# Fitting a nanobody to a helical site on a viral tail assembly chaperone

The site on this viral tail assembly chaperone posed a problem of mixed chemistry. Its helices displayed nonpolar side chains among lysine, arginine, aspartate and glutamate. Covering nonpolar surface is generally favorable, but taking water away from a charged group is costly unless a new partner is supplied.

Target sequence: MAEQPRLFNIEDYKTAQRAQDAVKMYLVLPDGTRTDDYLMLVGTESSEFRGAKYVQEQRALEIARKDTIEERMAAVEDARVSVLAACIKGWSFDVPFSGAAAKELLAGAPYLADTVDTFISRRANFFAKPSTASSRTRKRKPS

Starting nanobody sequence: EVQLVESGGGLVQAGGSLRLSCVASGIWSLLSLKAWYRQPPGNERDWVATIGIALIDYADSVKGRFTVSRDNAKNTLYLQMNSLEPEDTATYYCWDEQNNIWGQGTLVTVSS

Folding the sequences together gives this model.
Amino acid sequence: MAEQPRLFNIEDYKTAQRAQDAVKMYLVLPDGTRTDDYLMLVGTESSEFRGAKYVQEQRALEIARKDTIEERMAAVEDARVSVLAACIKGWSFDVPFSGAAAKELLAGAPYLADTVDTFISRRANFFAKPSTASSRTRKRKPS
Amino acid sequence: EVQLVESGGGLVQAGGSLRLSCVASGIWSLLSLKAWYRQPPGNERDWVATIGIALIDYADSVKGRFTVSRDNAKNTLYLQMNSLEPEDTATYYCWDEQNNIWGQGTLVTVSS
Repeated sequence: MAEQPRLFNIEDYKTAQRAQDAVKMYLVLPDGTRTDDYLMLVGTESSEFRGAKYVQEQRALEIARKDTIEERMAAVEDARVSVLAACIKGWSFDVPFSGAAAKELLAGAPYLADTVDTFISRRANFFAKPSTASSRTRKRKPS
Repeated sequence: EVQLVESGGGLVQAGGSLRLSCVASGIWSLLSLKAWYRQPPGNERDWVATIGIALIDYADSVKGRFTVSRDNAKNTLYLQMNSLEPEDTATYYCWDEQNNIWGQGTLVTVSS
């Protein structure tokens, strides 16, 4: 048994404030090769996620009026990508960061959009344990 | 890894109501499409309802009687079924598009 649990206080349970902190997600090429490139991401409890999701939900009438199911599905994917891009706060690339550049990246890289979606959906990626010696290391593994 | 567990099925008389639940354990995208399908005895799975960001759609056969909804805090997808008919008898499955996974299903039997 390691040590006694740290004394908890109410601030330890306020996950919304901690979800504002961006964390690094290191990128993996489509062939599974790990890189030193990363995105700075915020999670689903962040104001960026919640605000973007509200904005995209306002597209319901626009989407319903599309002529075909294919067009509606494409519009839903665009809405999803817009929300994911809003969760990107920065990156390691030599290209200047912007929200528009982040959306363009995800729109052109469906694999990466899915990776970002999975990462931000895992609350543990953003809720760092204050006193544990836990997983501070990214493993180099193909997915 | 996500596992889906459907519940809330049972035997009900025509005209009755049931509420189905689908609880996800593990990582559950809040943005991907979620859906309900049903498989009548001896038949293929039929689409019932889809919910996603800015999208809620229903099969014509259930429109106006069924309502899909979700509770993101509980990782739960719901299907409220009203005015049930014997033709609604089926095993109901929830489905997550991103992970392409199904649960074991929950049986709904609607008697005349």

All structures and binding outcomes here were predicted by computer, and none was measured. Residues are numbered sequentially along each chain, without an antibody numbering scheme. Each mutant was compared with the parent sequence, meaning the best design up to that point.

## The nonpolar contacts of CDR1 and CDR2

Replacing the binder's Ala54 with Phe, in CDR2, left it a far weaker binder in the prediction. Alanine had rested against target Glu57 and Ala60. The mutant could not be placed reliably on the target, so it is only an inference that the ring was hard to accommodate in the loop as it then stood.

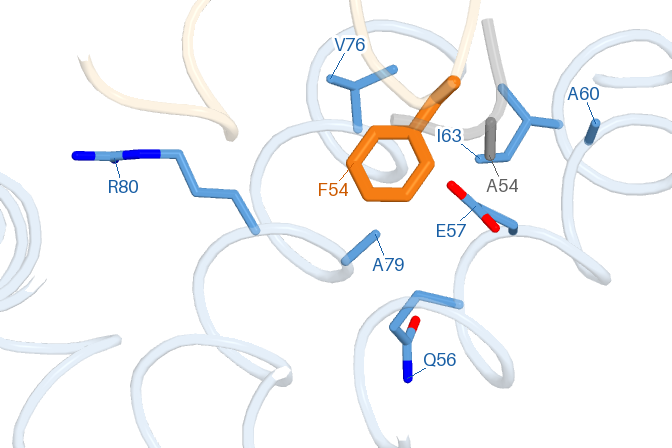
Binder Ala54 to Phe, with the old side chain in gray, the new one in orange and target residues, including Glu57, Ala60 and Val76, in blue. In every panel, a dashed line is a polar contact in that particular model; some don't hold up in repeat predictions, and the text doesn't count them.

The Leu33 to Glu form of the binder was predicted to grip the target far less tightly. This CDR1 leucine had lain against target Met73 and Val76. No dependable complex emerged, plausibly because neither partner could compensate a carboxylate for its lost water.

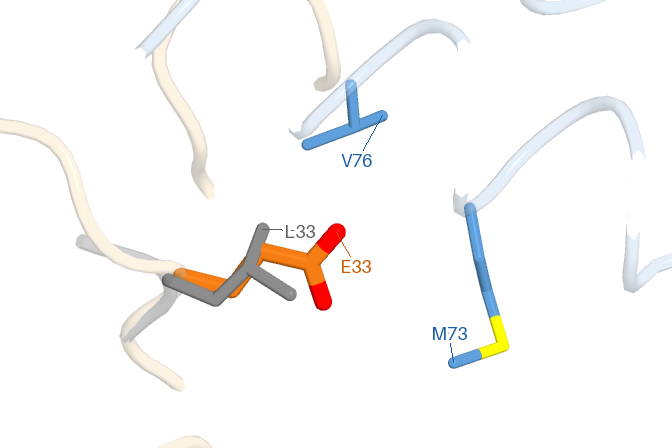
Binder Leu33 to Glu beside target Met73 and Val76.

The sequence containing Ile53 to Arg, in CDR2, bound far more loosely in the model. Isoleucine had touched target Gln56 and Glu57, whereas arginine's position remained uncertain. A nearby acid does not guarantee a salt bridge, and target Lys53 and Arg80 may have repelled the added charge.

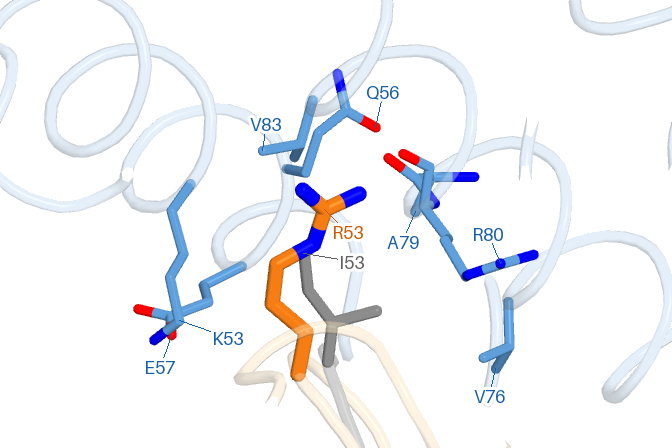
Binder Ile53 to Arg, overlaid on the parent pose near target Lys53, Gln56, Glu57 and Arg80.

For the binder's Leu55 to Val mutant, the computed result was a large loss of binding. Leucine had reached from CDR2 to target Val76. Valine is also nonpolar, but it is shorter and branches closer to the backbone. Reach or shape probably mattered, though there was no trustworthy structure to confirm this.

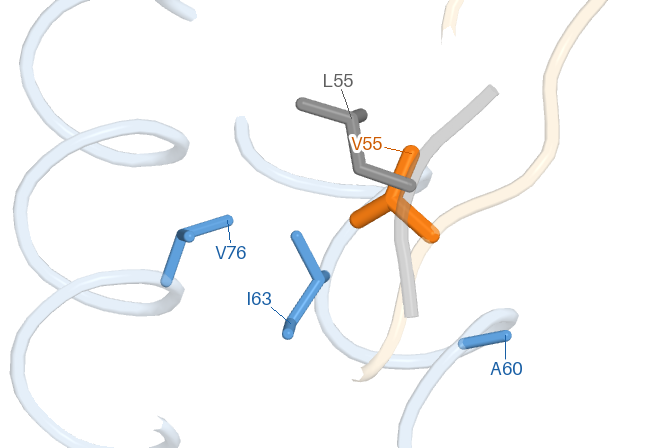
Binder Leu55 to Val with target Ala60, Ile63 and Val76.

Once Ala54 to Val was made, the binder was expected to hold the target far more loosely than the parent sequence did. Alanine's contacts with target Glu57 and Ala60 gave way to no clear arrangement. As with phenylalanine, extra bulk at this position alone seemed poorly tolerated in the starting loop.

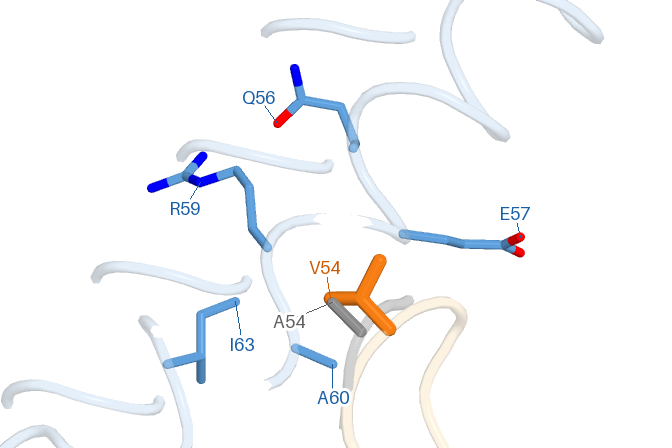
Binder Ala54 to Val, overlaid on the parent pose near target Gln56, Glu57 and Ala60.

In the binder's CDR1, Leu31 to Glu sharply reduced predicted binding. Leucine had nestled among target Phe49, Val83 and Leu84, with Lys53 and Arg80 alongside. The mutant had no convincing fit, suggesting that the two basic neighbors could not offset the cost of putting an acid in a nonpolar patch.

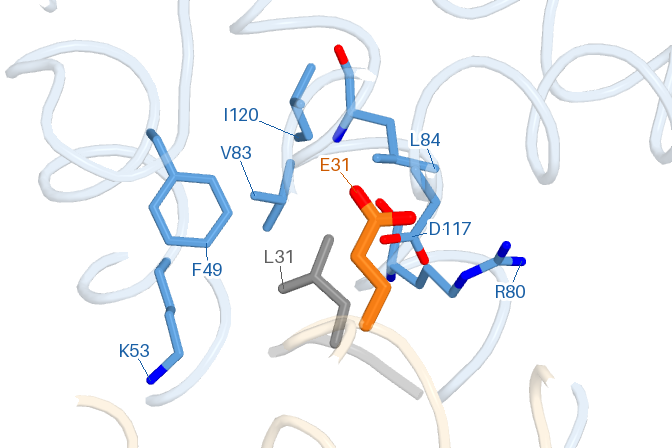
Binder Leu31 to Glu, overlaid on the parent pose among target Phe49, Lys53, Arg80, Val83 and Leu84.

Together, Leu30 to Phe and Leu31 to Arg left the nanobody a much weaker predicted binder. Both leucines had touched target Phe49, and their replacements could not be located with confidence. A charge in Leu31's nonpolar surroundings was a likely cause, but the two effects could not be separated.

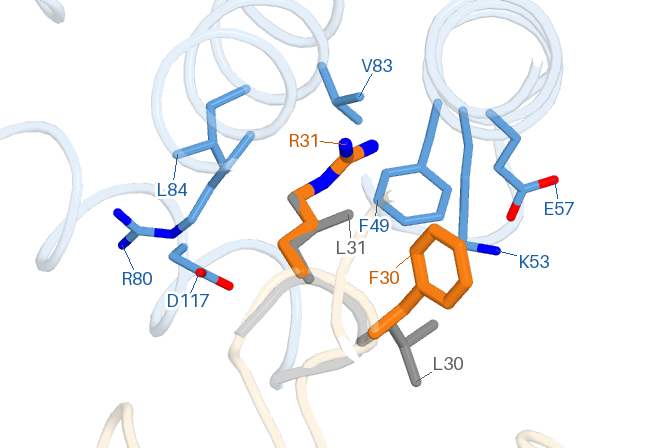
Binder Leu30 to Phe and Leu31 to Arg, overlaid on the parent pose near target Phe49, Lys53, Arg80 and Leu84.

## Polar and small residues around the loops

The binder's Asp57 to His form gripped far less tightly in the prediction. This CDR2 aspartate had only grazed target Arg72, and the mutant gave no reliable complex. So faint a contact hardly explained the loss, although attraction between opposite charges can act without close packing.

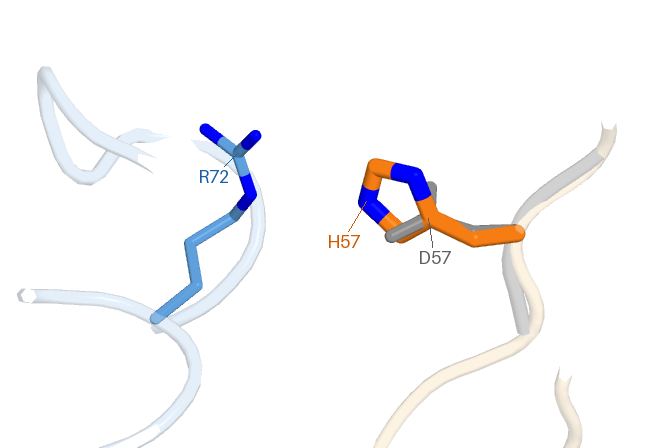
Binder Asp57 to His, overlaid on the parent pose beside target Arg72.

The sequence containing Ser29 to Thr, in CDR1, was computed to bind more loosely, though the drop was smaller than the earlier ones. Serine had hydrogen-bonded to target Asp117. Threonine merely leaned on Asp117 and Thr118, and binder Ile27 lost contact with target Ser121. The added methyl group may have turned the hydroxyl away from its partner.

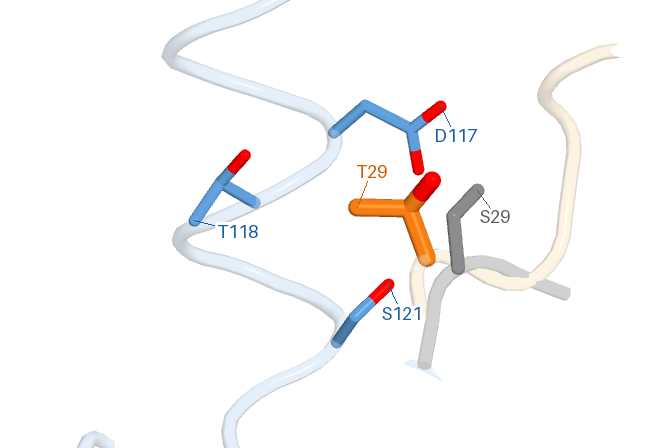
Binder Ser29 to Thr with target Asp117, Thr118 and Ser121.

When binding was modelled for Glu97 to Phe, in the binder's CDR3, the result was a large loss. Glutamate had made no consistent contact with the target, and the mutant's placement was uncertain, so contacts did not explain this outcome.

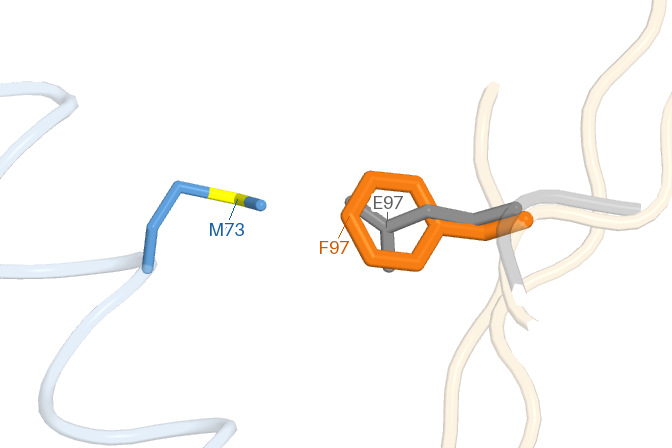
Binder Glu97 to Phe, overlaid on the parent pose near target Met73.

Once Gly52 to Gln was made in CDR2, the binder was predicted to grip more tightly. Glycine, with no side chain, had made no lasting contact. Glutamine reached target Val76, and neighboring binder Ile53 gained contact with target Arg80, suggesting that unused space had been filled. This mutant became the parent sequence.

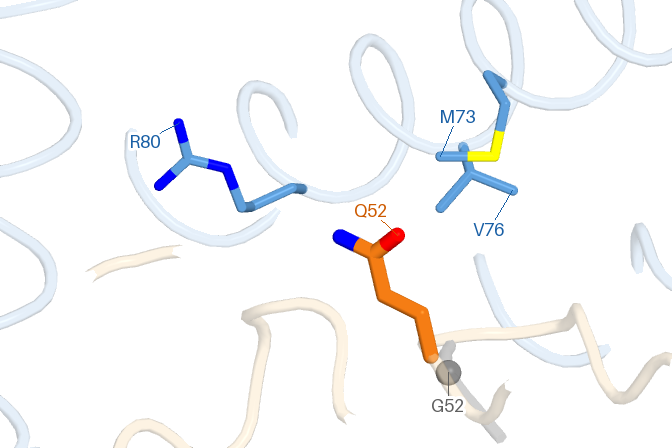
Binder Gly52 to Gln with target Met73, Val76 and Arg80.

## The CDR1 leucines at target Phe49

In this binder, Leu30 to Lys greatly reduced computed binding. Leucine had lain against target Thr44 and Phe49 in the new parent sequence. No credible arrangement was found for lysine, whose charged tip was presumably a poor substitute on that surface.

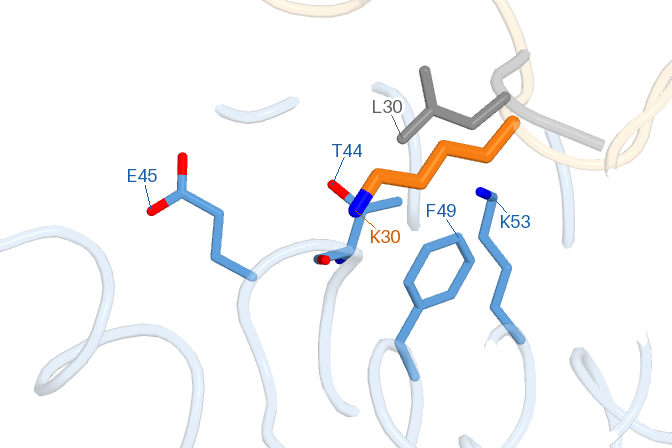
Binder Leu30 to Lys, overlaid on the parent pose near target Thr44, Glu45, Phe49 and Lys53.

Leu31 to Asp left the nanobody a far weaker binder in the model, with no well-defined complex. Aspartate is short and charged, and probably could not cover target Phe49, Val83 and Leu84 as leucine had. Neither of these leucine replacements was kept.

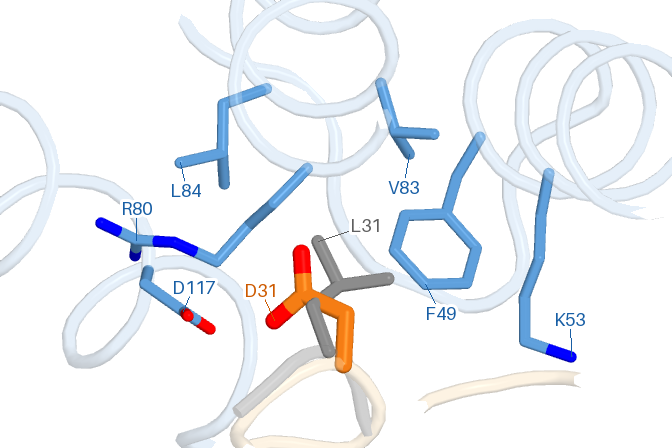
Binder Leu31 to Asp, overlaid on the parent pose among target Phe49, Arg80, Val83 and Leu84.

## CDR2 along the target helices

The Asp57 to Glu form of the binder was predicted to hold the target more tightly. In the parent sequence, aspartate by now formed a salt bridge with target Arg72. Glutamate preserved it and also touched target Ile69. Unlike histidine, it kept the negative charge, and its extra methylene apparently added useful reach. It joined Gln52 in the parent sequence.

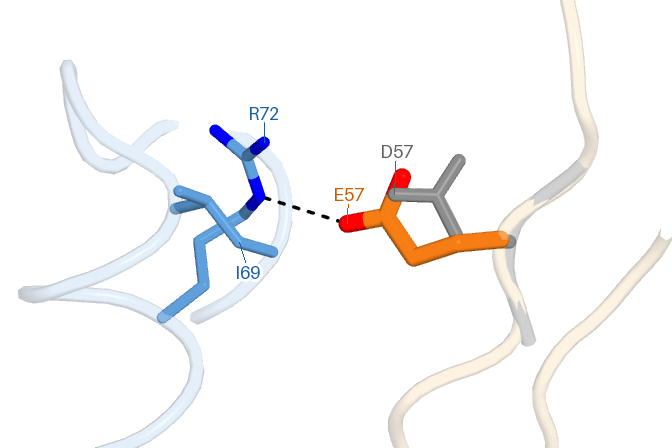
Binder Asp57 to Glu with target Ile69 and Arg72.

The sequence containing both Ile53 to Phe and Ala54 to Phe bound more tightly in the prediction and was carried forward. Binder Phe53 kept isoleucine's contacts with target Gln56, Ala79 and Arg80, adding Lys53, Glu57, Val76 and Val83. Binder Phe54 kept target Glu57 and Ala60, adding Ile63, Val76 and Ala79. Elsewhere, binder Gln52 gained a hydrogen bond to target Glu77, and binder Leu55 and Gln98 reached target Met73 and Asp114, respectively. Binder Leu31 lost touch with target Lys53.

Ala54 to Phe alone had been strongly unfavorable in the starting sequence. The binder's Phe53, Gln52 or Glu57 may have helped the loop seat that ring, but no mutant isolated the cause, and neither phenylalanine could be credited separately.

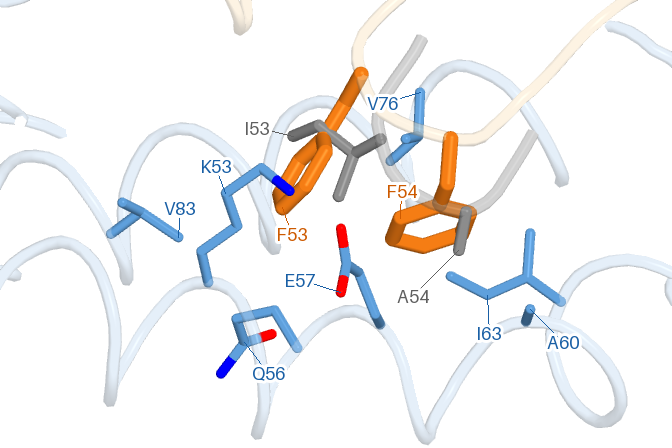
Binder Ile53 to Phe and Ala54 to Phe with target Lys53, Gln56, Glu57, Ala60, Ile63, Val76 and Val83.

## The interface as a whole

The best design combined Gly52 to Gln, Ile53 to Phe, Ala54 to Phe and Asp57 to Glu, all in CDR2. Its predicted binding was far better than that of the starting nanobody, and its interface was modelled with confidence.

Final nanobody sequence: EVQLVESGGGLVQAGGSLRLSCVASGIWSLLSLKAWYRQPPGNERDWVATIQFFLIEYADSVKGRFTVSRDNAKNTLYLQMNSLEPEDTATYYCWDEQNNIWGQGTLVTVSS

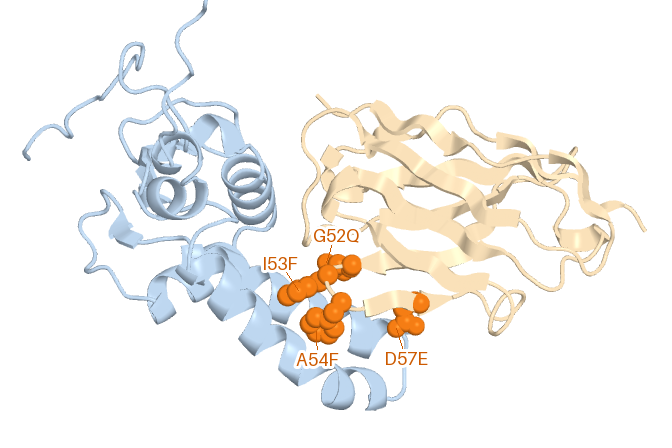
The final complex, with the target in pale blue, the binder in pale orange and the side chains that differ from the start as orange spheres.

The predictions favored a binder with two nonpolar clusters. In CDR1, Leu30 and Leu31 covered the patch around target Phe49. In CDR2, Phe53 and Phe54 as a pair, with leucine at 55, covered the surface around target Val76. Binder Ile27 extended the interface to target Thr118, Ser121 and Arg122, and framework Trp47 met target Ile69.

Around these clusters, the favored design had well-matched polar groups: binder Ser29 for target Asp117, binder Gln52 for target Glu77, binder Glu57 for target Arg72, and binder Gln98 for target Arg80 and Thr118.

The predictions argued against the charges tried at binder positions 30, 31, 33 and 53, a shorter side chain at 55, threonine at 29, and replacing the acids at 57 and 97 with histidine and phenylalanine. They also disfavored enlarging position 54 alone in the starting loop, and favored a ring there only alongside the other CDR2 replacements.